Designing a minibinder against a Fictibacillus AraC family regulator

This site on an AraC family transcriptional regulator from Fictibacillus poses a mixed chemical problem. Aromatic and aliphatic side chains lie alongside an acidic loop and a helix bearing charges of both signs. A binder has to cover the nonpolar surface while compensating the polar groups it strips of water.

The target sequence is: MNGNILQDRICIQQLEELKLVGFRVLCDADQYINEILKASLSLKDRIMDIKHVISPDQQIGAFMVDADSENEDGYWVCVQVDKYEDIPKDMTSLTVPQQTYAMITHEGSNHDIRKSYEKLHEWIMKNNYTRSLNKWHIERFLDYKNKDQLKVQLFDTIL

The starting binder, 93 residues long, is: DEDEDEDEDEDEDEEKEKAIKRLIRFFKRDLLELAKKYGVDKKEFLEEAEKVLRKNPSSFEGFEGQAAFVALRRIIKEVLRAIKEKKKKKKKK

Backbone model:
């Protein structure tokens, strides 16, 4: 028996509406890793400019796998707020509606995140759910100081 | 001139092919669903996706998995464009 089962726990969660403030990253495919990092560092430096932040140490990534419109393309690097007020002009907001997700918590290296997604995708299929590709998917970074020791919740939106 | 230099180049090409194949396998369900959504032959869609990945020498291998999905979106746009242009060439015949 392996103890890794406790770290690979997958659950269904419904999240209430998320109000997000931060930066939208839209670039060539091979630039996303660097541009997301730049946006994340800028957000951390600018956190005091954002009003009503709920959890300032937890950044939230949001993206659609297959966005229906150009306005929904990209990766948003944000923090959650409980209401919108005086959003800095060089930042943007994103409201993610109430949605149901399958969630896995990834603890480990940045290199291994795809393995956690593979486990999550396999679980979703085995339990007869379908990932929604044109709705917002969420990544909540609980601890990301060291890319070899990330703690991030991966939320795949399901139908 | 020894085969060792060619063997080193072959090993790098083999590793790139493995990385591309792993990315296609990882995205396969999404790509097949998108092929259906866009009314494109599934085999053709997967083959064009592999070609687009091969044109991008900076692969997602070793990068954060989170960026792979947004990069996939860019690849999907290129794939759809390539397929559309193939249909225009066939229609001209």
């Amino acid at each position: 028996m392996n103890g890794n089962i406790l770290q690979d726990r997958i659950c269904i969660q419904q999240l209430e509406e998320l109000k997000l403030v931060g930066f939208r990253v839209l670039c060539d495919a091979d630039q996303y890793i660097n541009e997301i990092l730049k946006a994340s560092l800028s957000l951390k430096d600018r956190i005091m400019d954002i009003k009503h932040v709920i959890s300032p140490d937890q950044q939230i990534g949001a993206f659609m796998v297959d966005a229906d419109s150009e306005n929904e393309d990209g990766y948003w690097v944000c923090v959650q707020v409980d209401k919108y007020e005086d959003i800095p002009k060089d930042m943007t907001s994103l409201t993610v509606p109430q949605q149901t997700y399958a969630m896995i918590t990834h603890e480990g290296s940045n290199h291994d995140i795809r393995k956690s997604y593979e486990k999550l995708h396999e679980w979703i299929m085995k339990n007869n759910y379908t990932r929604s590709l044109n709705k917002w998917h969420i990544e909540r970074f609980l601890d990301y100081k060291n890319k070899d020791q990330l703690k991030v919740q991966l939320f795949d939106t399901i139908l | 001139d020894e085969d060792e230099d060619e063997d080193e180049d072959e090993d790098e090409d083999e590793e790139k092919e493995k990385a591309i194949k792993r990315l296609i396998r990882f995205f396969k369900r999404d790509l097949l669903e998108l092929a259906k959504k866009y009314g494109v032959d599934k085999k053709e869609f997967l083959e064009e996706a592999e070609k687009v990945l091969r044109k991008n020498p900076s692969s997602f291998e070793g990068f954060e998995g989170q960026a792979a999905f947004v990069a996939l979106r860019r690849i999907i746009k290129e794939v759809l464009r390539a397929i559309k242009e193939k249909k225009k060439k066939k229609k001209k015949k």

All the structures, and every gain, loss or tie described here, are computed rather than measured.

In the starting model, binder helix 1 runs from target Arg114 past Leu133 to the acidic loop around Asp66. Helix 4 sets binder Phe69 and Val70 against a patch that includes target Tyr32, Phe63, Tyr75 and Tyr117, while helix 3 and the loop after it touch target Asp30, Ile33 and Phe141. Each candidate carries substitutions in the binder and is compared with the reference, the best design so far.

1. Q66E reduces predicted binding. In the loop before helix 4, binder Gln66 hydrogen-bonds to target Tyr75 and rests against that ring and Phe141. Glutamate keeps only the Phe141 contact and brings a negative charge close to target Glu139. The two side chains have almost the same shape, so repulsion and the lost hydrogen bond are the likely costs.

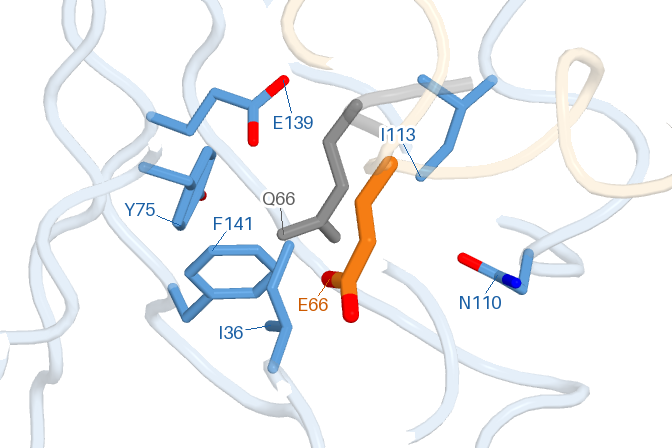
Q66E near target Tyr75, Glu139 and Phe141, with the old side chain in gray, the new one in orange and target residues in blue. In every panel, a dashed line is a polar contact in that particular model; a bond that most other predictions lack is treated as absent in the text.

2. L23Y/E61D/A67I/F69Y is inferior by the score. Binder Tyr69 stays on target Phe63, Val65 and Tyr117 but trades His121 for Arg131, to which it hydrogen-bonds. Binder Ile67 adds target Ile33, Tyr23 meets target Arg114 as leucine did, and position 61 has no steady partner either way. Meanwhile, binder Ser58 and Ala71 come away from target Asp30 and Ala29. The added bulk may disturb the fit, though no single substitution can be blamed.

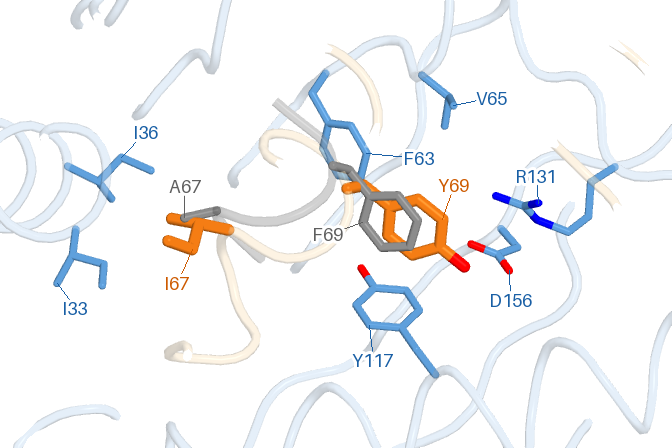
F69Y and A67I among target Ile33, Phe63, Val65, Tyr117 and Arg131.

3. R29F/R73L is predicted to destabilize the complex severely. In the reference, binder Arg29 lies against target Met125, while binder Arg73 leans on target Asp66 and hydrogen-bonds to the backbone of Ala67. The candidate cannot be placed reliably, so its contacts are unknown. Leucine cannot donate that side-chain hydrogen bond and seems a poor match for an acidic loop, but Phe29 may contribute too.

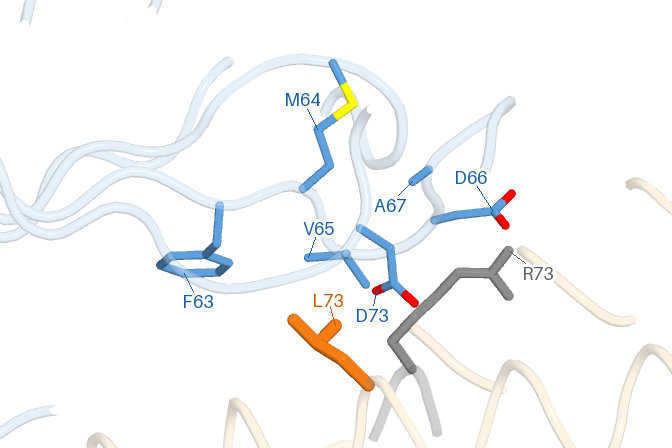
R73L beside target Val65, Asp66, Ala67 and Asp73.

4. E33Q/L34M improves predicted binding and becomes the reference. These helix 1 positions keep their partners: both touch target Leu133, and position 34 also touches target Asp66. Elsewhere, binder Ser58 leaves target Asp30. The contacts do not explain the gain. Flexible methionine may fit more closely, or removing a negative charge may help near an acidic surface.

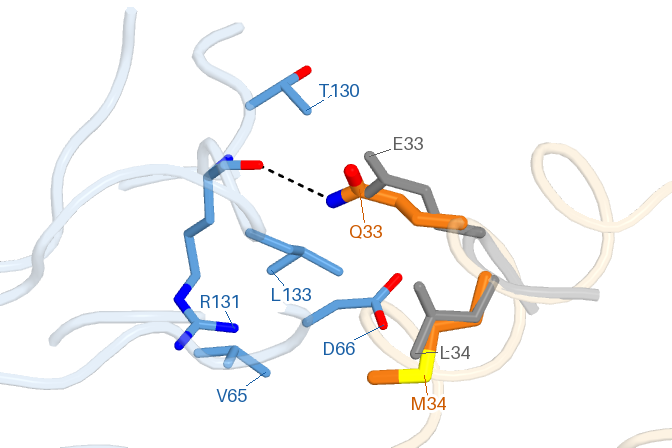
L34M and E33Q with target Asp66, Arg131 and Leu133.

5. With E64S/A71T, predicted binding is reduced. Binder Glu64, in helix 3, now lies against target His111 and hydrogen-bonds to it, whereas serine only grazes that residue, Ile33 and Asn110. Binder Thr71 loses alanine's contact with target Ala29, and the nearby binder Arg73 and Arg74 give up polar interactions. Serine is plausibly too short to replace glutamate, although the two substitutions are not separated here.

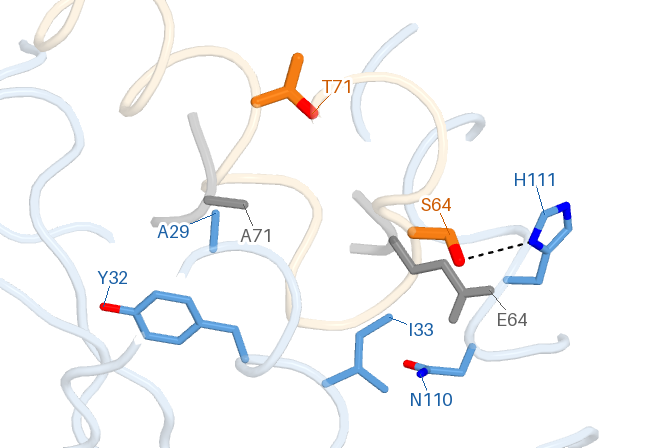
E64S and A71T near target Ala29, Ile33, Asn110 and His111.

6. Q66E/V70T is predicted to destabilize the complex. Binder position 66 keeps target Phe141 but loses Ile36, and binder position 70 keeps target Tyr32 and Tyr75 but loses Phe63. Threonine replaces a valine methyl with a hydroxyl, which is probably costly to bury among aromatic rings. Since Q66E is already unfavorable alone in candidate 1, the share due to V70T is uncertain.

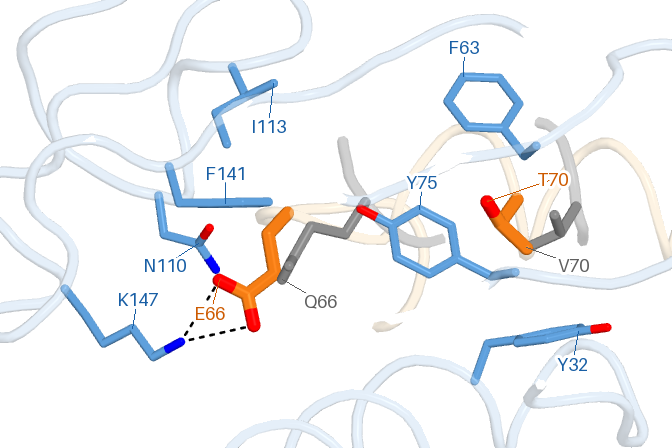
Q66E and V70T against target Tyr32, Phe63, Tyr75 and Phe141.

7. R22L/K37E/G62E/F69Q is inferior to the reference by the score. Binder Lys37 forms salt bridges with target Asp66 and Asp68; glutamate removes them and puts a like charge beside Asp66. Binder Gln69 gains a hydrogen bond to target Arg131 but loses His121 and offers the nonpolar patch no ring. These costs presumably outweigh any benefit from binder Leu22, which removes a positive charge near target Arg114, or binder Glu62, which settles against target Ala29, Asp30 and Ile33.

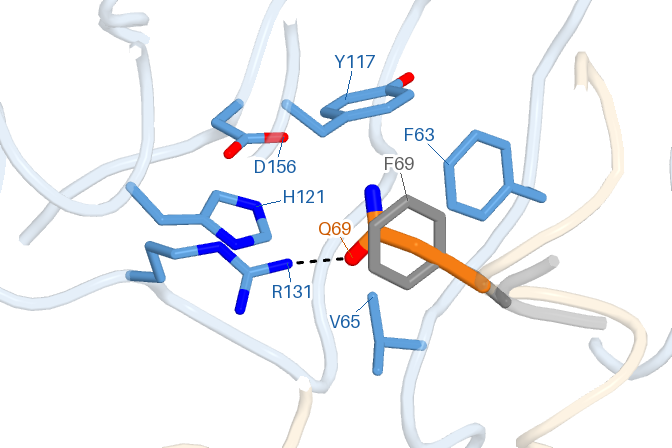
F69Q surrounded by target Phe63, Val65, Tyr117, His121 and Arg131.

8. R22I/A71T/R74A/E85A is predicted to stabilize the complex, and all four substitutions carry forward. Binder Ile22 only brushes target Arg114, but it ends the close approach of two arginines. In helix 4, Thr71 and Ala74 both touch target Ala29, and position 85 remains without a steady partner. Binder Ser59 gains contact with target Ala29 and Asp30. Removing binder Arg74 sacrifices salt bridges to target Asp28 and Asp73, a hydrogen bond to the Cys27 backbone and contact with Tyr32. Exposed salt bridges often contribute little net energy, so relieved repulsion and a closer fit could outweigh them, but the credit belongs to the set.

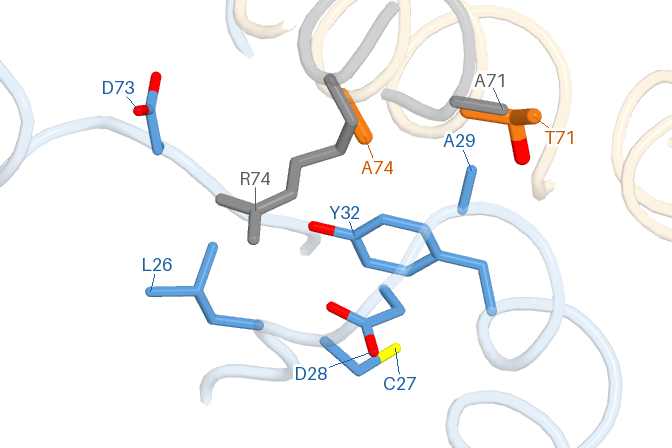
R74A and A71T beside target Cys27, Asp28, Ala29, Tyr32 and Asp73.

9. F26H leaves predicted binding essentially unchanged, and the reference stands. Binder Phe26, in helix 1, spans target Arg114, Tyr117, Glu118 and His121. Histidine loses the aromatic partners but hydrogen-bonds to Glu118, and binder Glu64 gains a salt bridge to target Arg114. Either the polar gains offset the lost packing, or that packing is worth little.

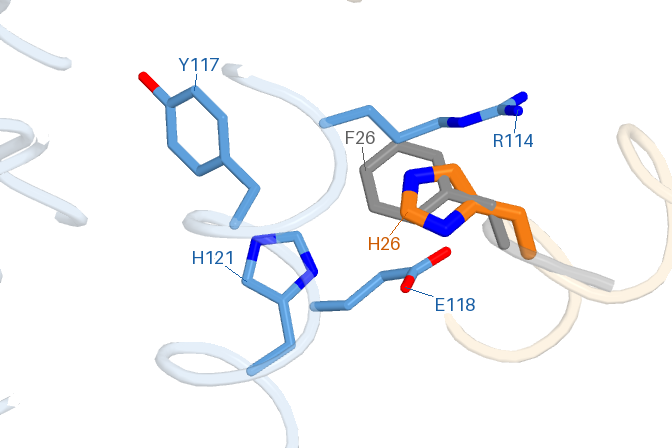
F26H facing target Arg114, Tyr117, Glu118 and His121.

10. F26V is superior by the score and gives the new reference. Valine retains target Arg114 and Glu118 without reaching Tyr117 or His121. At the same time, a hydrogen bond appears between the backbones of binder Glu64 and target Arg114. A smaller side chain may let the neighboring main chain sit closer to the target helix, which would explain how less contact at one position can benefit the whole interface.

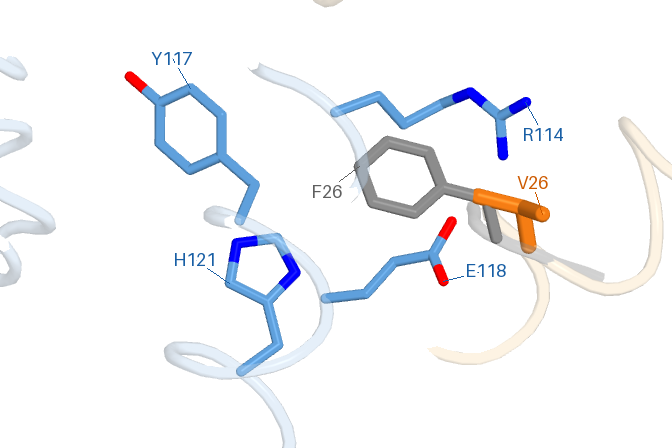
F26V facing target Arg114, Tyr117, Glu118 and His121.

11. Q66G lowers predicted binding. In this reference, binder Gln66 hydrogen-bonds to target Tyr75 and Asn110 and lies against Tyr75 and Phe141. Glycine is left with a backbone hydrogen bond to target Glu139. Binder helix 1 gains contacts around target Arg114 and Lys115, while binder Val26, Ser58 and Ser59 lose some of theirs. Taken with Q66E, this suggests that the position needs both glutamine's reach and its neutral amide.

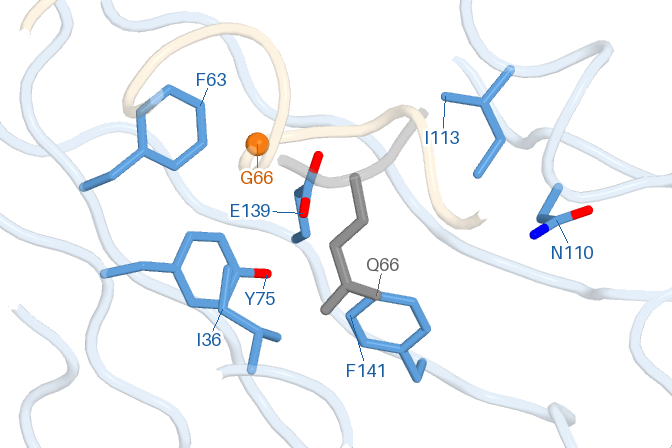
Q66G near target Tyr75, Asn110, Glu139 and Phe141.

12. V26F/E64S is far inferior by the score. Binder Phe26 recovers its contacts with target Tyr117 and His121. Binder Ser64 keeps target His111 and the backbone hydrogen bond with Arg114, but cannot form the salt bridge that Glu64 makes to that arginine. Hydrogen bonds from binder Lys37 and Gln66 are also lost. Undoing F26V probably accounts for part of the drop, and the missing carboxylate may add to it.

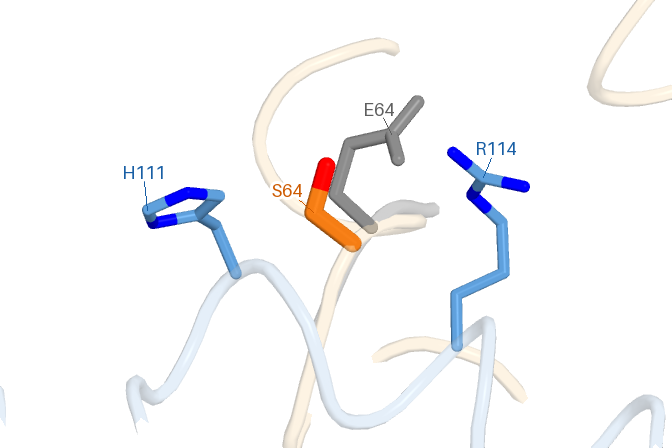
E64S, as part of V26F/E64S, beside target His111 and Arg114.

13. E64S alone greatly reduces predicted binding. Serine still touches target His111, but both the salt bridge and the backbone hydrogen bond to Arg114 disappear. Binder Val26, Ser58 and Ser59 lose contacts too, and a new salt bridge from binder Arg25 to target Glu118 does not compensate. This isolates Glu64 as important. The milder loss in candidate 5 fits, since the glutamate was not paired with Arg114 in that reference.

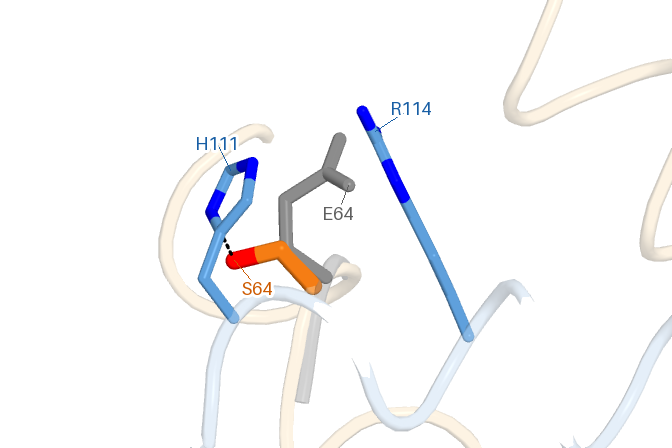
E64S on its own, beside target His111 and Arg114.

14. S59A/V70A is predicted to destabilize the complex. Binder Ala59 keeps serine's contacts with target Ala29 and Asp30. Binder Ala70 still meets target Tyr32 and Tyr75 but falls short of Phe63 and Gly74, and binder Lys37, Tyr38 and Arg73 loosen around target Asp66. An underfilled aromatic patch is the likelier cause, consistent with candidate 6, although neither candidate changes Val70 alone.

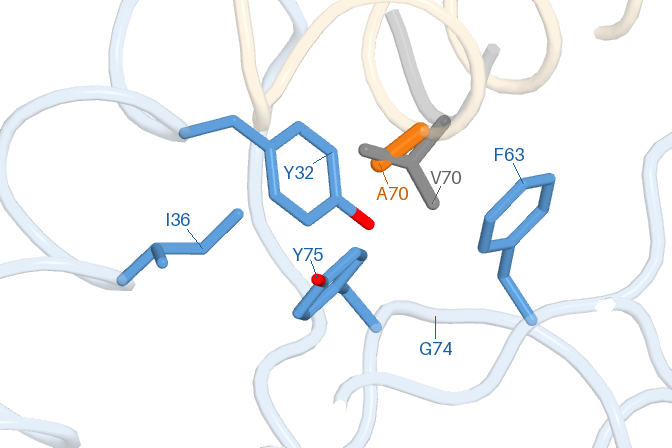
V70A against target Tyr32, Phe63, Gly74 and Tyr75.

15. With V26T/K37L/S59D/F63V, predicted binding is sharply reduced. No trustworthy arrangement of the complex emerges, so only the old contacts offer clues. Leucine cannot reproduce the salt bridges of binder Lys37 to target Asp66 and Asp68, and binder Asp59 would put a carboxylate beside target Asp30. Binder Val26 and the backbone of binder Phe63 both engage target Arg114, so several parts of the interface may suffer together.

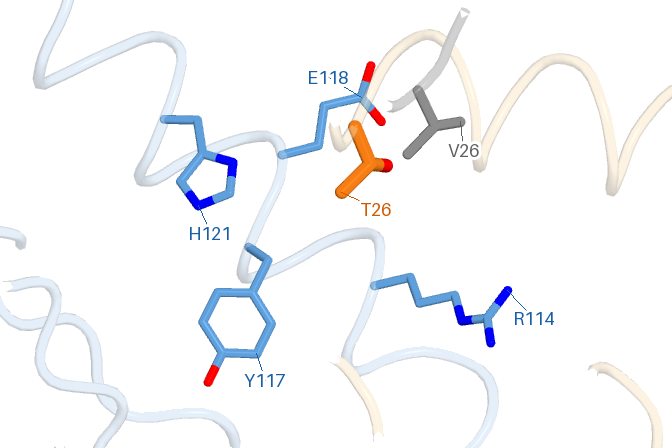
V26T with target Arg114, Tyr117, Glu118 and His121.

16. G65Y is predicted to destabilize the complex strongly. Binder Gly65 sits in the loop, lightly touching target Asn110, His111 and Ile113. Tyrosine instead reaches target Phe141, and the whole binder shifts. Binder Val26, Lys37 and Ser58 lose interactions, although helix 1 makes new ones with target Glu118 and His121. There is probably no room for a ring in the original arrangement, or the loop needs a backbone conformation that favors glycine.

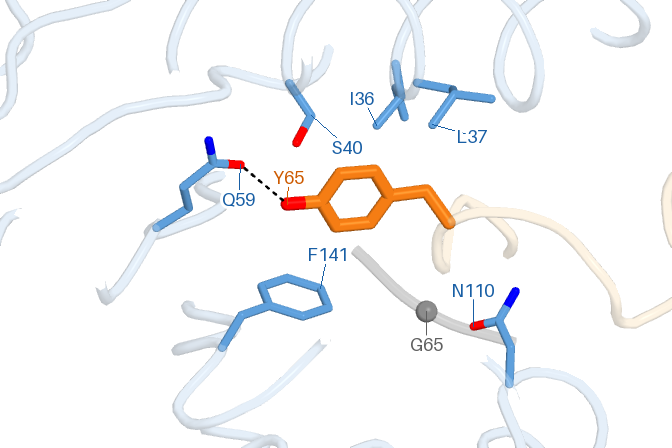
G65Y near target Ile36, Asn110 and Phe141, with the old binder laid onto the new pose.

17. Y38T/R73W is markedly inferior by the score. In the reference, binder Tyr38 hydrogen-bonds to target Asp66, while binder Arg73 pairs with target Asp66 and Asp73 and bonds to the Ala67 backbone. The candidate's placement is too uncertain to read new contacts. Threonine is probably too short and tryptophan lacks the charge. As in candidate 3, replacing Arg73 accompanies a large loss, but again alongside another substitution.

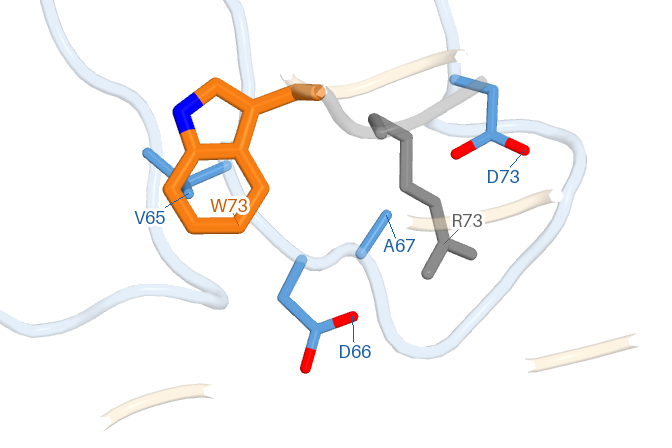
R73W near target Asp66, Ala67 and Asp73, with the candidate laid onto the earlier design's pose.

The best design is candidate 10, which carries R22I/F26V/E33Q/L34M/A71T/R74A/E85A. It is far superior to the start by the score, and its interface is predicted with confidence.

Its sequence is: DEDEDEDEDEDEDEEKEKAIKILIRVFKRDLLQMAKKYGVDKKEFLEEAEKVLRKNPSSFEGFEGQAAFVTLRAIIKEVLRAIKAKKKKKKKK

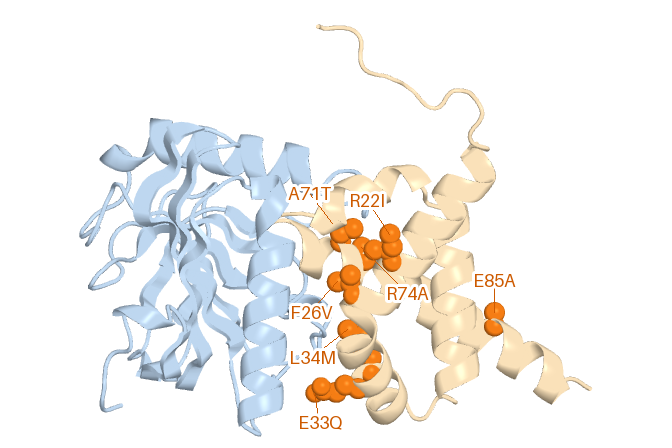
The final complex, with the target in pale blue, the binder in pale orange and the side chains that differ from the start as orange spheres.

For this target, the predictions most clearly favor the binder segment from 64 to 66, where each position is tested alone: glutamate to pair with target Arg114, glycine where the loop passes close to the surface, and a neutral glutamine reaching target Tyr75, Asn110 and Phe141. At binder position 26, compact valine is preferred to phenylalanine or histidine.

Combined substitutions give less direct support for the rest. The target's aromatic patch appears to want nonpolar side chains like binder Phe69 and Val70, and its acidic loop wants cations and hydrogen-bond donors like binder Lys37, Tyr38 and Arg73. Binder Gln33 and Met34 are favored as a pair beside target Leu133, as is the set that places an uncharged residue near target Arg114 and small ones against target Ala29. The predictions argue against carboxylates facing target Asp66 or Glu139, bulk at binder position 65, shortened side chains at 64, 66 or 70, and hydrophobic replacements for the basic residues that meet the acidic loop.